A protein surface that mixes acidic, basic and greasy side chains poses a double problem: a binder has to cover the nonpolar patches while finding partners for the charges it buries. The site here, on the protein component of ribonuclease P from a Terrabacteria-group bacterium, was such a surface, and the binder was a nanobody. Every structure, and every gain, loss or tie in affinity, was a computational estimate rather than a measurement.

Target: MNRKYSLKKNRDIEKLIQAKHSVGNKYYAIYYQSGDLKIAVSPSRKIKSAVARNYEKRVAKEILRPLLPNLSGITMLLIIKNTVQELSFIEKKDQIEFLIKKIIKEKK

Starting nanobody: QVQLVESGGGLVQAEGSLRLSCLVSGDISNYLSMGWYRQAPGKQREFVARIWRDGDTNYADSVRGRFTISKDNSKKTLYLQMGSLQPEDTAVYYCRLGGFGDYWGQGTQVTVSS

Co-folded model of the target and the binder:
Amino acid sequence: MNRKYSLKKNRDIEKLIQAKHSVGNKYYAIYYQSGDLKIAVSPSRKIKSAVARNYEKRVAKEILRPLLPNLSGITMLLIIKNTVQELSFIEKKDQIEFLIKKIIKEKK
Amino acid sequence: QVQLVESGGGLVQAEGSLRLSCLVSGDISNYLSMGWYRQAPGKQREFVARIWRDGDTNYADSVRGRFTISKDNSKKTLYLQMGSLQPEDTAVYYCRLGGFGDYWGQGTQVTVSS
Repeated sequence: MNRKYSLKKNRDIEKLIQAKHSVGNKYYAIYYQSGDLKIAVSPSRKIKSAVARNYEKRVAKEILRPLLPNLSGITMLLIIKNTVQELSFIEKKDQIEFLIKKIIKEKK
Repeated sequence: QVQLVESGGGLVQAEGSLRLSCLVSGDISNYLSMGWYRQAPGKQREFVARIWRDGDTNYADSVRGRFTISKDNSKKTLYLQMGSLQPEDTAVYYCRLGGFGDYWGQGTQVTVSS
């Protein structure tokens, strides 16, 4: 994912969580609000292996990258739950894309 | 077990129309979407159209305005109405069920002659 879209400031991440705009399921949660297009991806600490956390973060960023043109005006935090280890790549893609669709529909 | 069976492919002249069907059987209580993909010889499989569980649709840019995806929940059937067909639409078309599992049909050949 392009570095100019990375959400890096802890204060801004905390504001997203407090904003009460969220969607989620067993596998992912997304907190979002209006703002510059910035994205953070945060794997759950329940994913015990650092290799596994980095892998899941990379996968989620790769799934989000082609969706960025549809996310203009949205700042978001994607939380990866440990249950994603049950899913294949295509299942992760299906789950993330469904949540993104819900966010876009709610902003319209 | 989920099974997907495509039908309706064939040979059609350019500017013609064709309607593909996909019969879905098995337990689909957890699905998120149903969709069509296609693969031309020597190319990677590409997205064509998708209908979400709630009825929202997405189309690839190359088919927007020419193709229409729809579903009939009572018949467990997904449709793709293809209009204004061009030789570039020639491909094997695959039905896919999205969500849990990775379910595809066997594919149906669409050939568009000039």

Numbering ran sequentially along each chain, without an antibody scheme. In the starting model, binder L32 and W52 lay against target F98. Binder R50 and R96 formed salt bridges with target E97 and D94, respectively, while binder D54 and D56 faced the target's lysines. Each design altered the parent sequence, meaning the best one so far, and was compared with it.

Introduced into the binder's CDR3, R96D gave a predicted affinity that was severely compromised. The arginine had packed on target I90 and paired with D94, whereas the aspartate variant had no reliable pose. Placing one carboxylate opposite another probably turned attraction into repulsion.

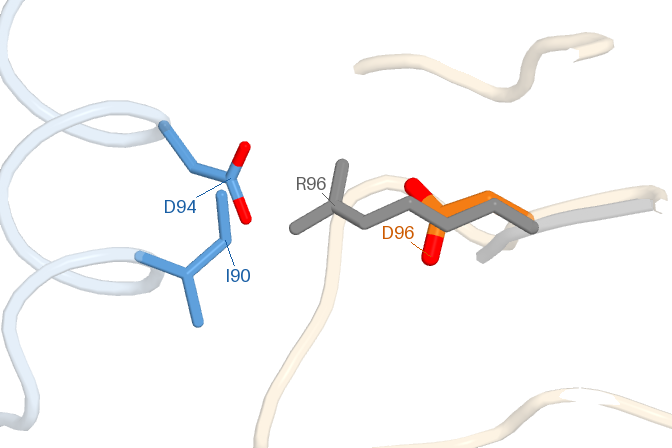
R96D overlaid on the parent pose near target I90 and D94, with the old side chain gray, the new one orange and target residues blue. Only one of the repeated predictions is pictured each time, with dashes for its possible hydrogen bonds; the text counts only contacts that most of the models share.

The R53S variant's predicted affinity rose far above that of the parent sequence. Neither arginine nor serine at this CDR2 position made a steady contact, but binder D54 now packed on target F98, and the backbone of binder G99 gained a hydrogen bond to Q95. Removing a positive charge from a loop facing lysines may have let it settle closer, though the effect was indirect. R53S was carried forward.

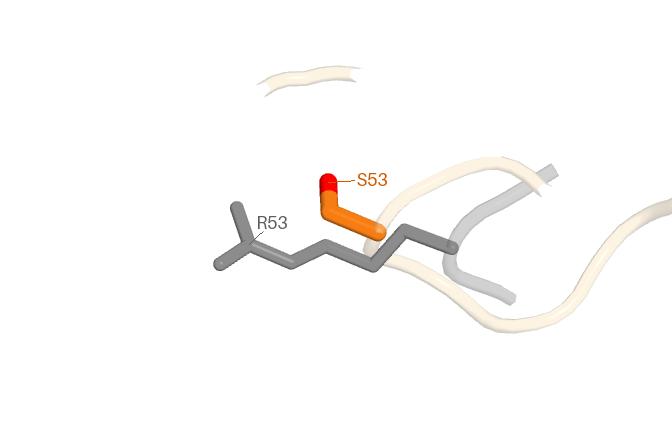
R53S, with no target residue close enough to be drawn.

As far as binding the target went, the combination of W52F, G99A and F100G was predicted to be beneficial. In CDR2, the smaller F52 kept the tryptophan's packing on target E97, F98 and K101 and added D94. In CDR3, A99 only grazed target E91, giving up the glycine's backbone hydrogen bonds to D94 and Q95. G100 exchanged the phenylalanine's packing on target Y27 for a backbone hydrogen bond to E91, a bond that binder G101 lost.

Elsewhere, binder S33 gained a hydrogen bond to target D94, R50 packed on that same residue, and framework Y37 met I90. Binder D56 stopped packing on target K105, as did D102 on I90. Less bulk may have allowed a closer fit around D94, but no single replacement could be credited. All three joined the parent sequence.

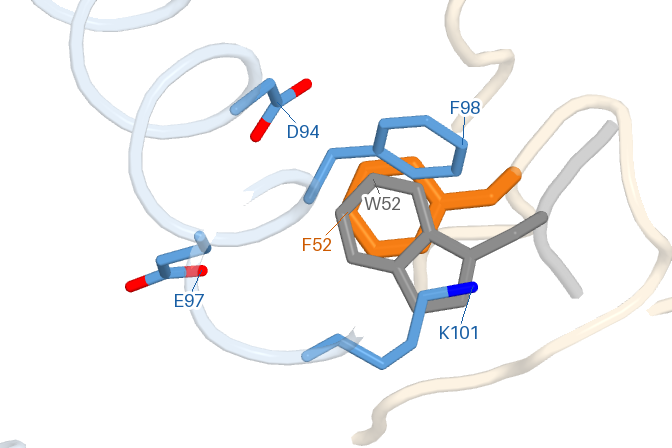
W52F with target D94, E97, F98 and K101.

Per the model, R96Y sharply lowered affinity for the target. In this parent the arginine bridged both target E91 and D94 while packing on I90; with tyrosine, no dependable pose emerged. Together with R96D, this suggested that the position needed a positive charge, for which an aromatic ring was no substitute.

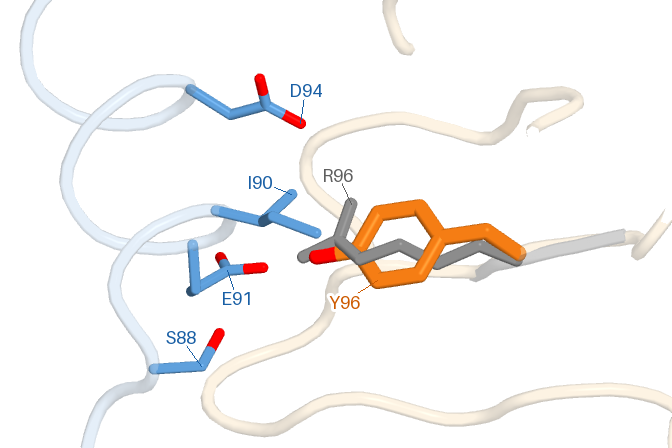
R96Y overlaid on the parent pose near target S88, I90, E91 and D94.

Introduced together into CDR3, A99G, G100F and D102G left the predicted affinity much weaker. The binder adopted a different pose. Its residues 99 and 100, previously at target E91, moved away: G99 brushed N70 and I104, while F100 made a backbone hydrogen bond with N70 and packed on I74, I103, I104 and K107. Binder D102 had hydrogen-bonded to target S88, but G102 merely skimmed S72. The new hydrophobic contacts apparently did not make up for the original site.

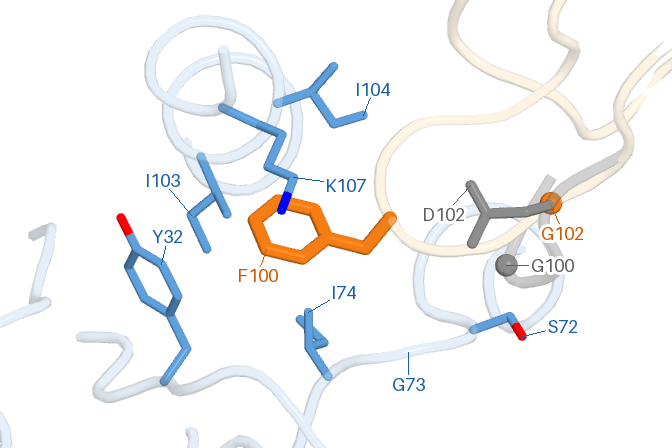
G100F and D102G, with the old binder laid onto the new pose, near target S72, I74, I103, I104 and K107.

The D102Y variant's predicted affinity sank far below the parent's. Binder D102 had sat close to the like charge of target E91, yet removing that repulsion yielded no trustworthy pose. The aspartate's hydrogen bond to target S88 may have mattered more, or the ring may have been too bulky.

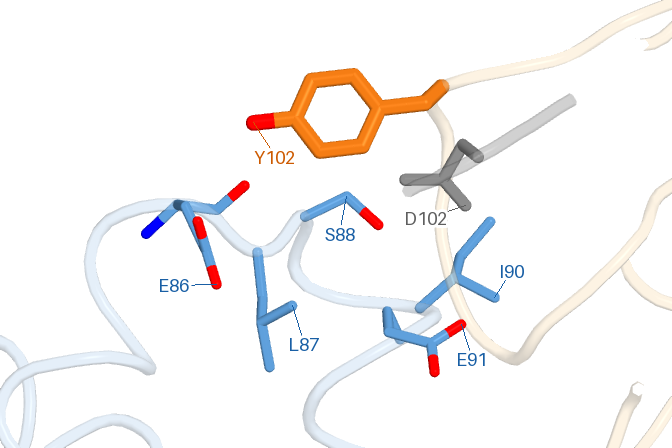
D102Y overlaid on the parent pose near target L87, S88, I90 and E91.

For binding, the set R50E, F52L and D56N was computed to be highly detrimental. Binder R50 had paired with target D94 and E97, F52 had covered F98 and its neighbours, and D56 had paired with K101 and K105. The variant could not be placed with confidence. Charge reversal opposite two acids was a plausible cause, but was not separated from the loss of the ring or the aspartate.

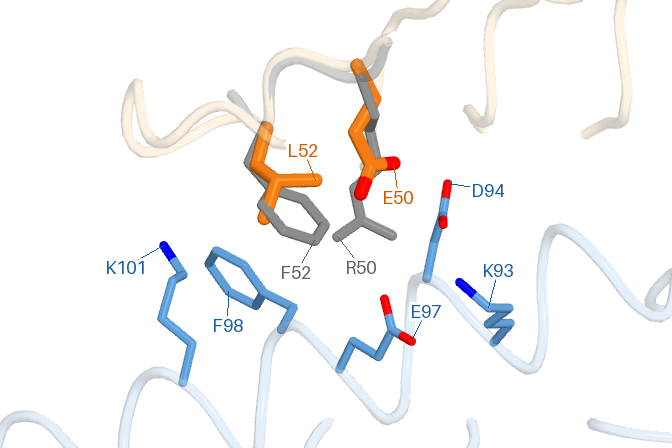
F52L and R50E overlaid on the parent pose near target K93, D94, E97, F98 and K101.

According to the model, G100N greatly reduced affinity. The asparagine formed a hydrogen bond to target Y27 in place of the glycine's backbone bond to E91. Although binder D102 gained packing on E91, R96 lost its salt bridge there, and R50 and F52 no longer packed on target D94 and E97, respectively. One new polar contact seemed to have come at the cost of a looser central interface.

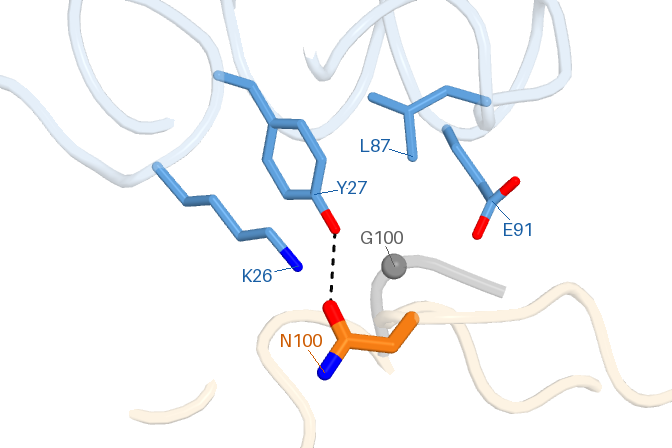
G100N with target K26, Y27, L87 and E91.

Placed in CDR2, R50H gave a badly compromised affinity in the prediction. The arginine had bridged target D94 and E97 despite the nearby positive charge of K93, and the histidine variant found no convincing pose. Being shorter and mostly uncharged at neutral pH, histidine probably could not serve both acids.

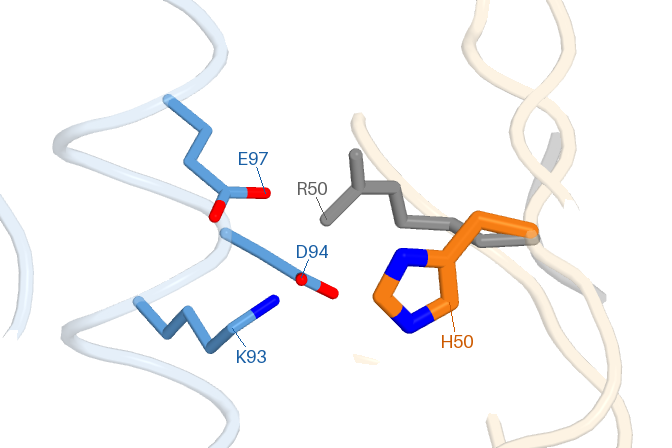
R50H overlaid on the parent pose near target K93, D94 and E97.

The G100Q variant's expected affinity fell well beneath the parent's, a large loss. The backbone bond to target E91 disappeared, and the glutamine found no lasting partner. Binder D102 again packed on E91, but R50 lost its packing on target D94, and F52 on both D94 and E97. As with asparagine, a side chain here appeared to disturb a fit that glycine's small size or flexibility allowed.

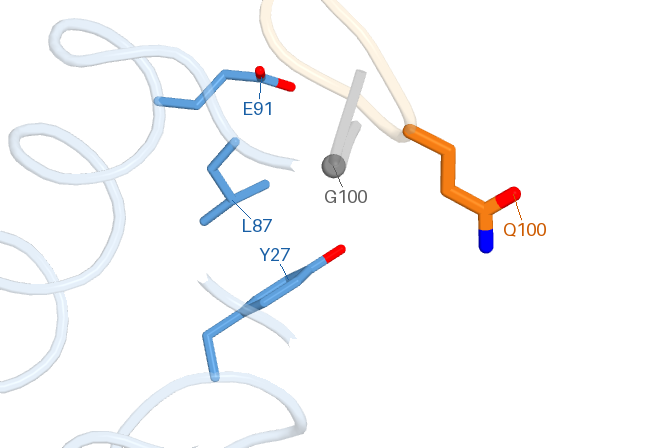
G100Q with target Y27, L87 and E91.

Where binding was concerned, L32N, D54P and R96P together were predicted to be very harmful. In CDR1, L32 had packed on target D94, Q95 and F98; binder D54 had paired with K101, and R96 with E91 and D94. No reliable pose remained. The design removed a nonpolar contact and two charges while adding two backbone-restricting prolines, so the cause could not be narrowed down.

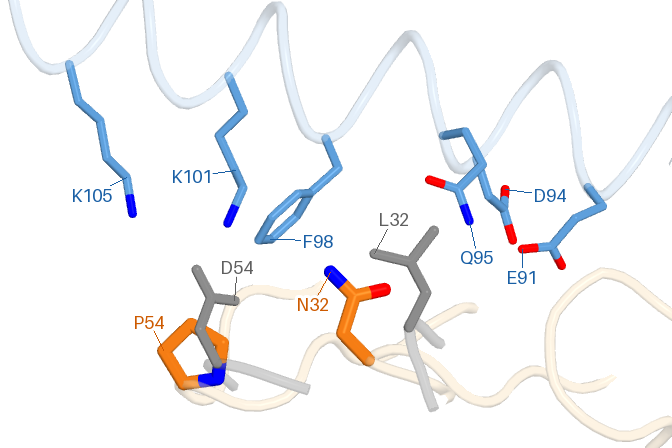
L32N and D54P overlaid on the parent pose near target D94, Q95, F98 and K101.

In the model, D54N cut affinity steeply. The aspartate had rested on target F98 and formed a salt bridge with K101, while the asparagine variant lacked a credible pose. Because the two side chains are nearly the same shape, the negative charge was probably what mattered.

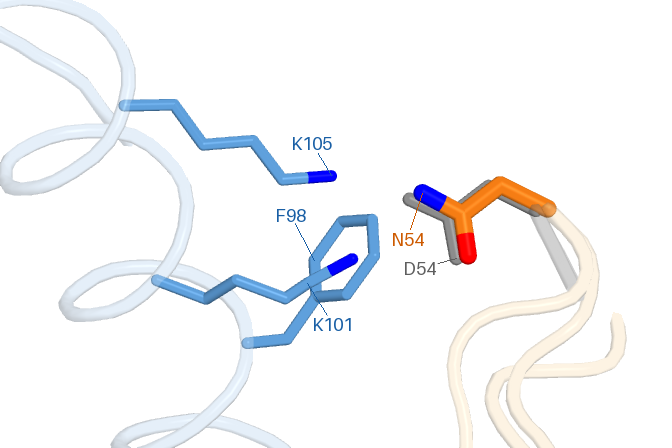
D54N overlaid on the parent pose near target F98, K101 and K105.

Introduced into CDR1, S33T gave a predicted affinity that was essentially conserved. Threonine kept the serine's hydrogen bond to target D94 and also packed against it, while binder R50 lost its packing there. The two changes may have cancelled out, and the parent sequence kept serine.

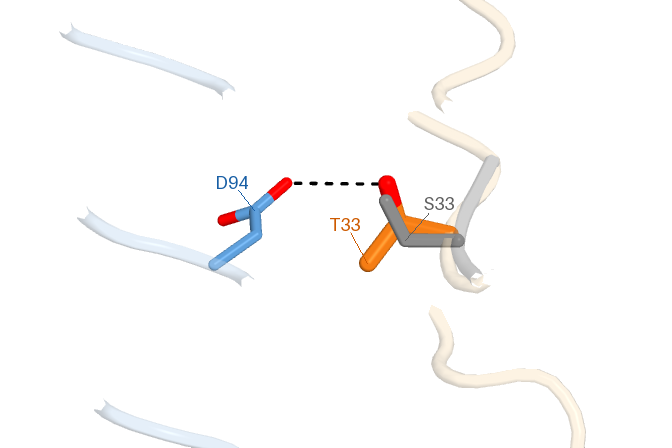
S33T with target D94.

The N30R variant's computed affinity dropped far below the parent's. This CDR1 asparagine had no steady contact with the target, yet arginine left the pose uncertain. The contacts did not explain the result, though added positive charge may have been unwelcome near a lysine-rich protein.

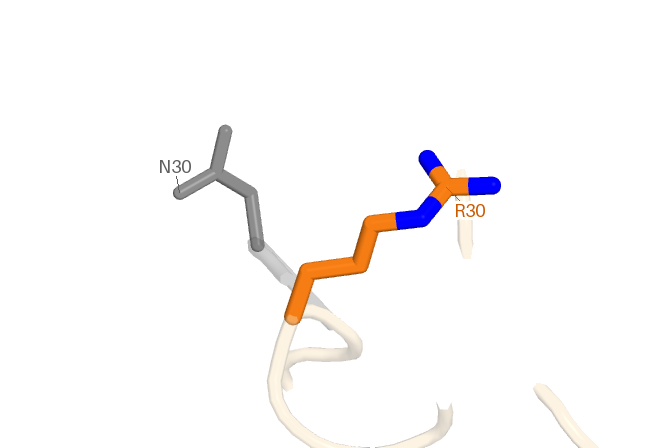
N30R, with no target residue close enough to be drawn.

As for binding, R50K, G100H and D102L in combination were predicted to be strongly detrimental. They replaced the binder's partners for target D94 and E97, for E91 and for S88, and no dependable pose was found. Lysine kept the charge at position 50, but the two accompanying replacements made it impossible to say whether it could stand in for arginine.

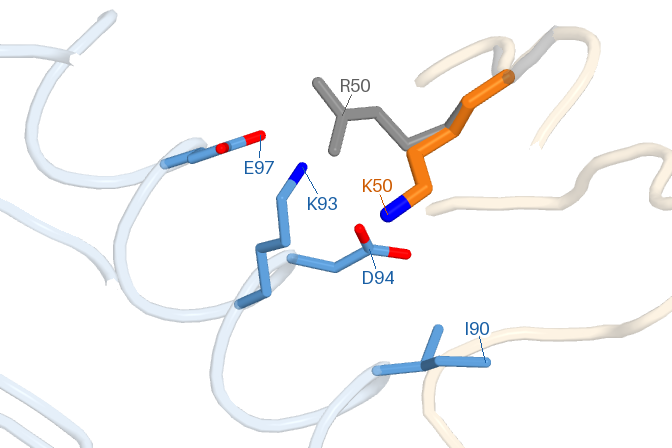
R50K overlaid on the parent pose near target I90, K93, D94 and E97.

Per the model, L32F, F52W and G98V together lowered affinity drastically. Binder L32 and F52 had shared target F98, and G98 in CDR3 had lightly touched E91; the variant had no well-defined pose. All three replacements added bulk, so crowding was plausible. Tryptophan at 52 had fitted in the starting design and could not be singled out.

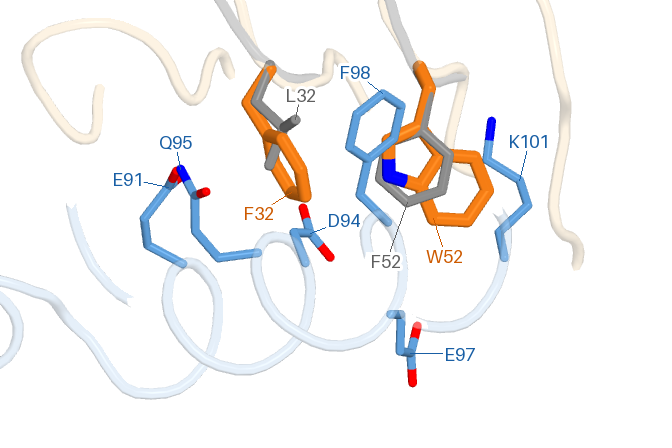
L32F and F52W overlaid on the parent pose near target D94, Q95, E97, F98 and K101.

The best design overall carried W52F, R53S, G99A and F100G. Its interface was modelled with confidence, and its predicted affinity was far higher than that of the start.

Final nanobody: QVQLVESGGGLVQAEGSLRLSCLVSGDISNYLSMGWYRQAPGKQREFVARIFSDGDTNYADSVRGRFTISKDNSKKTLYLQMGSLQPEDTAVYYCRLGAGGDYWGQGTQVTVSS

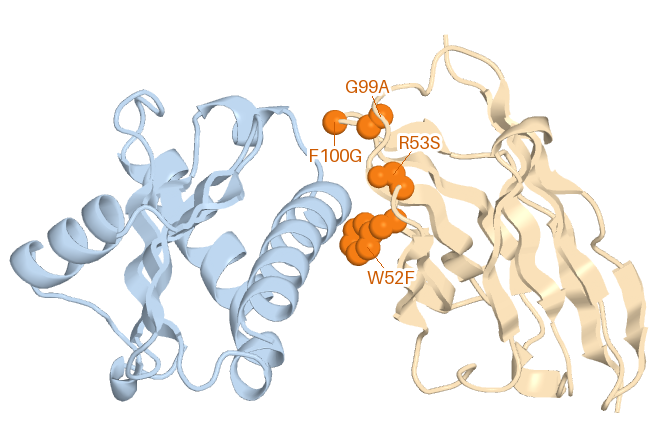
The final complex, with the target pale blue, the binder pale orange and side chains that differ from the start as orange spheres.

The predictions favored a binder that matched the charges along the target's helix: arginines at 50 and 96 for target E91, D94 and E97, and aspartates at 54 and 56 for K101 and K105. Single replacements supported this at 50, 54 and 96, whereas position 56 was never tested alone. Binder L32 and F52 covered target F98, and framework Y37 and W104 covered I90. The models also favored a small hydroxyl side chain at binder 33 for target D94, glycine at 100 for a backbone bond to E91, and aspartate at 102 beside S88. They argued against neutralizing or reversing the paired charges, putting a side chain at 100 or a large ring at 102, and placing arginine at 30 or 53, even though neither position made a steady contact with the target.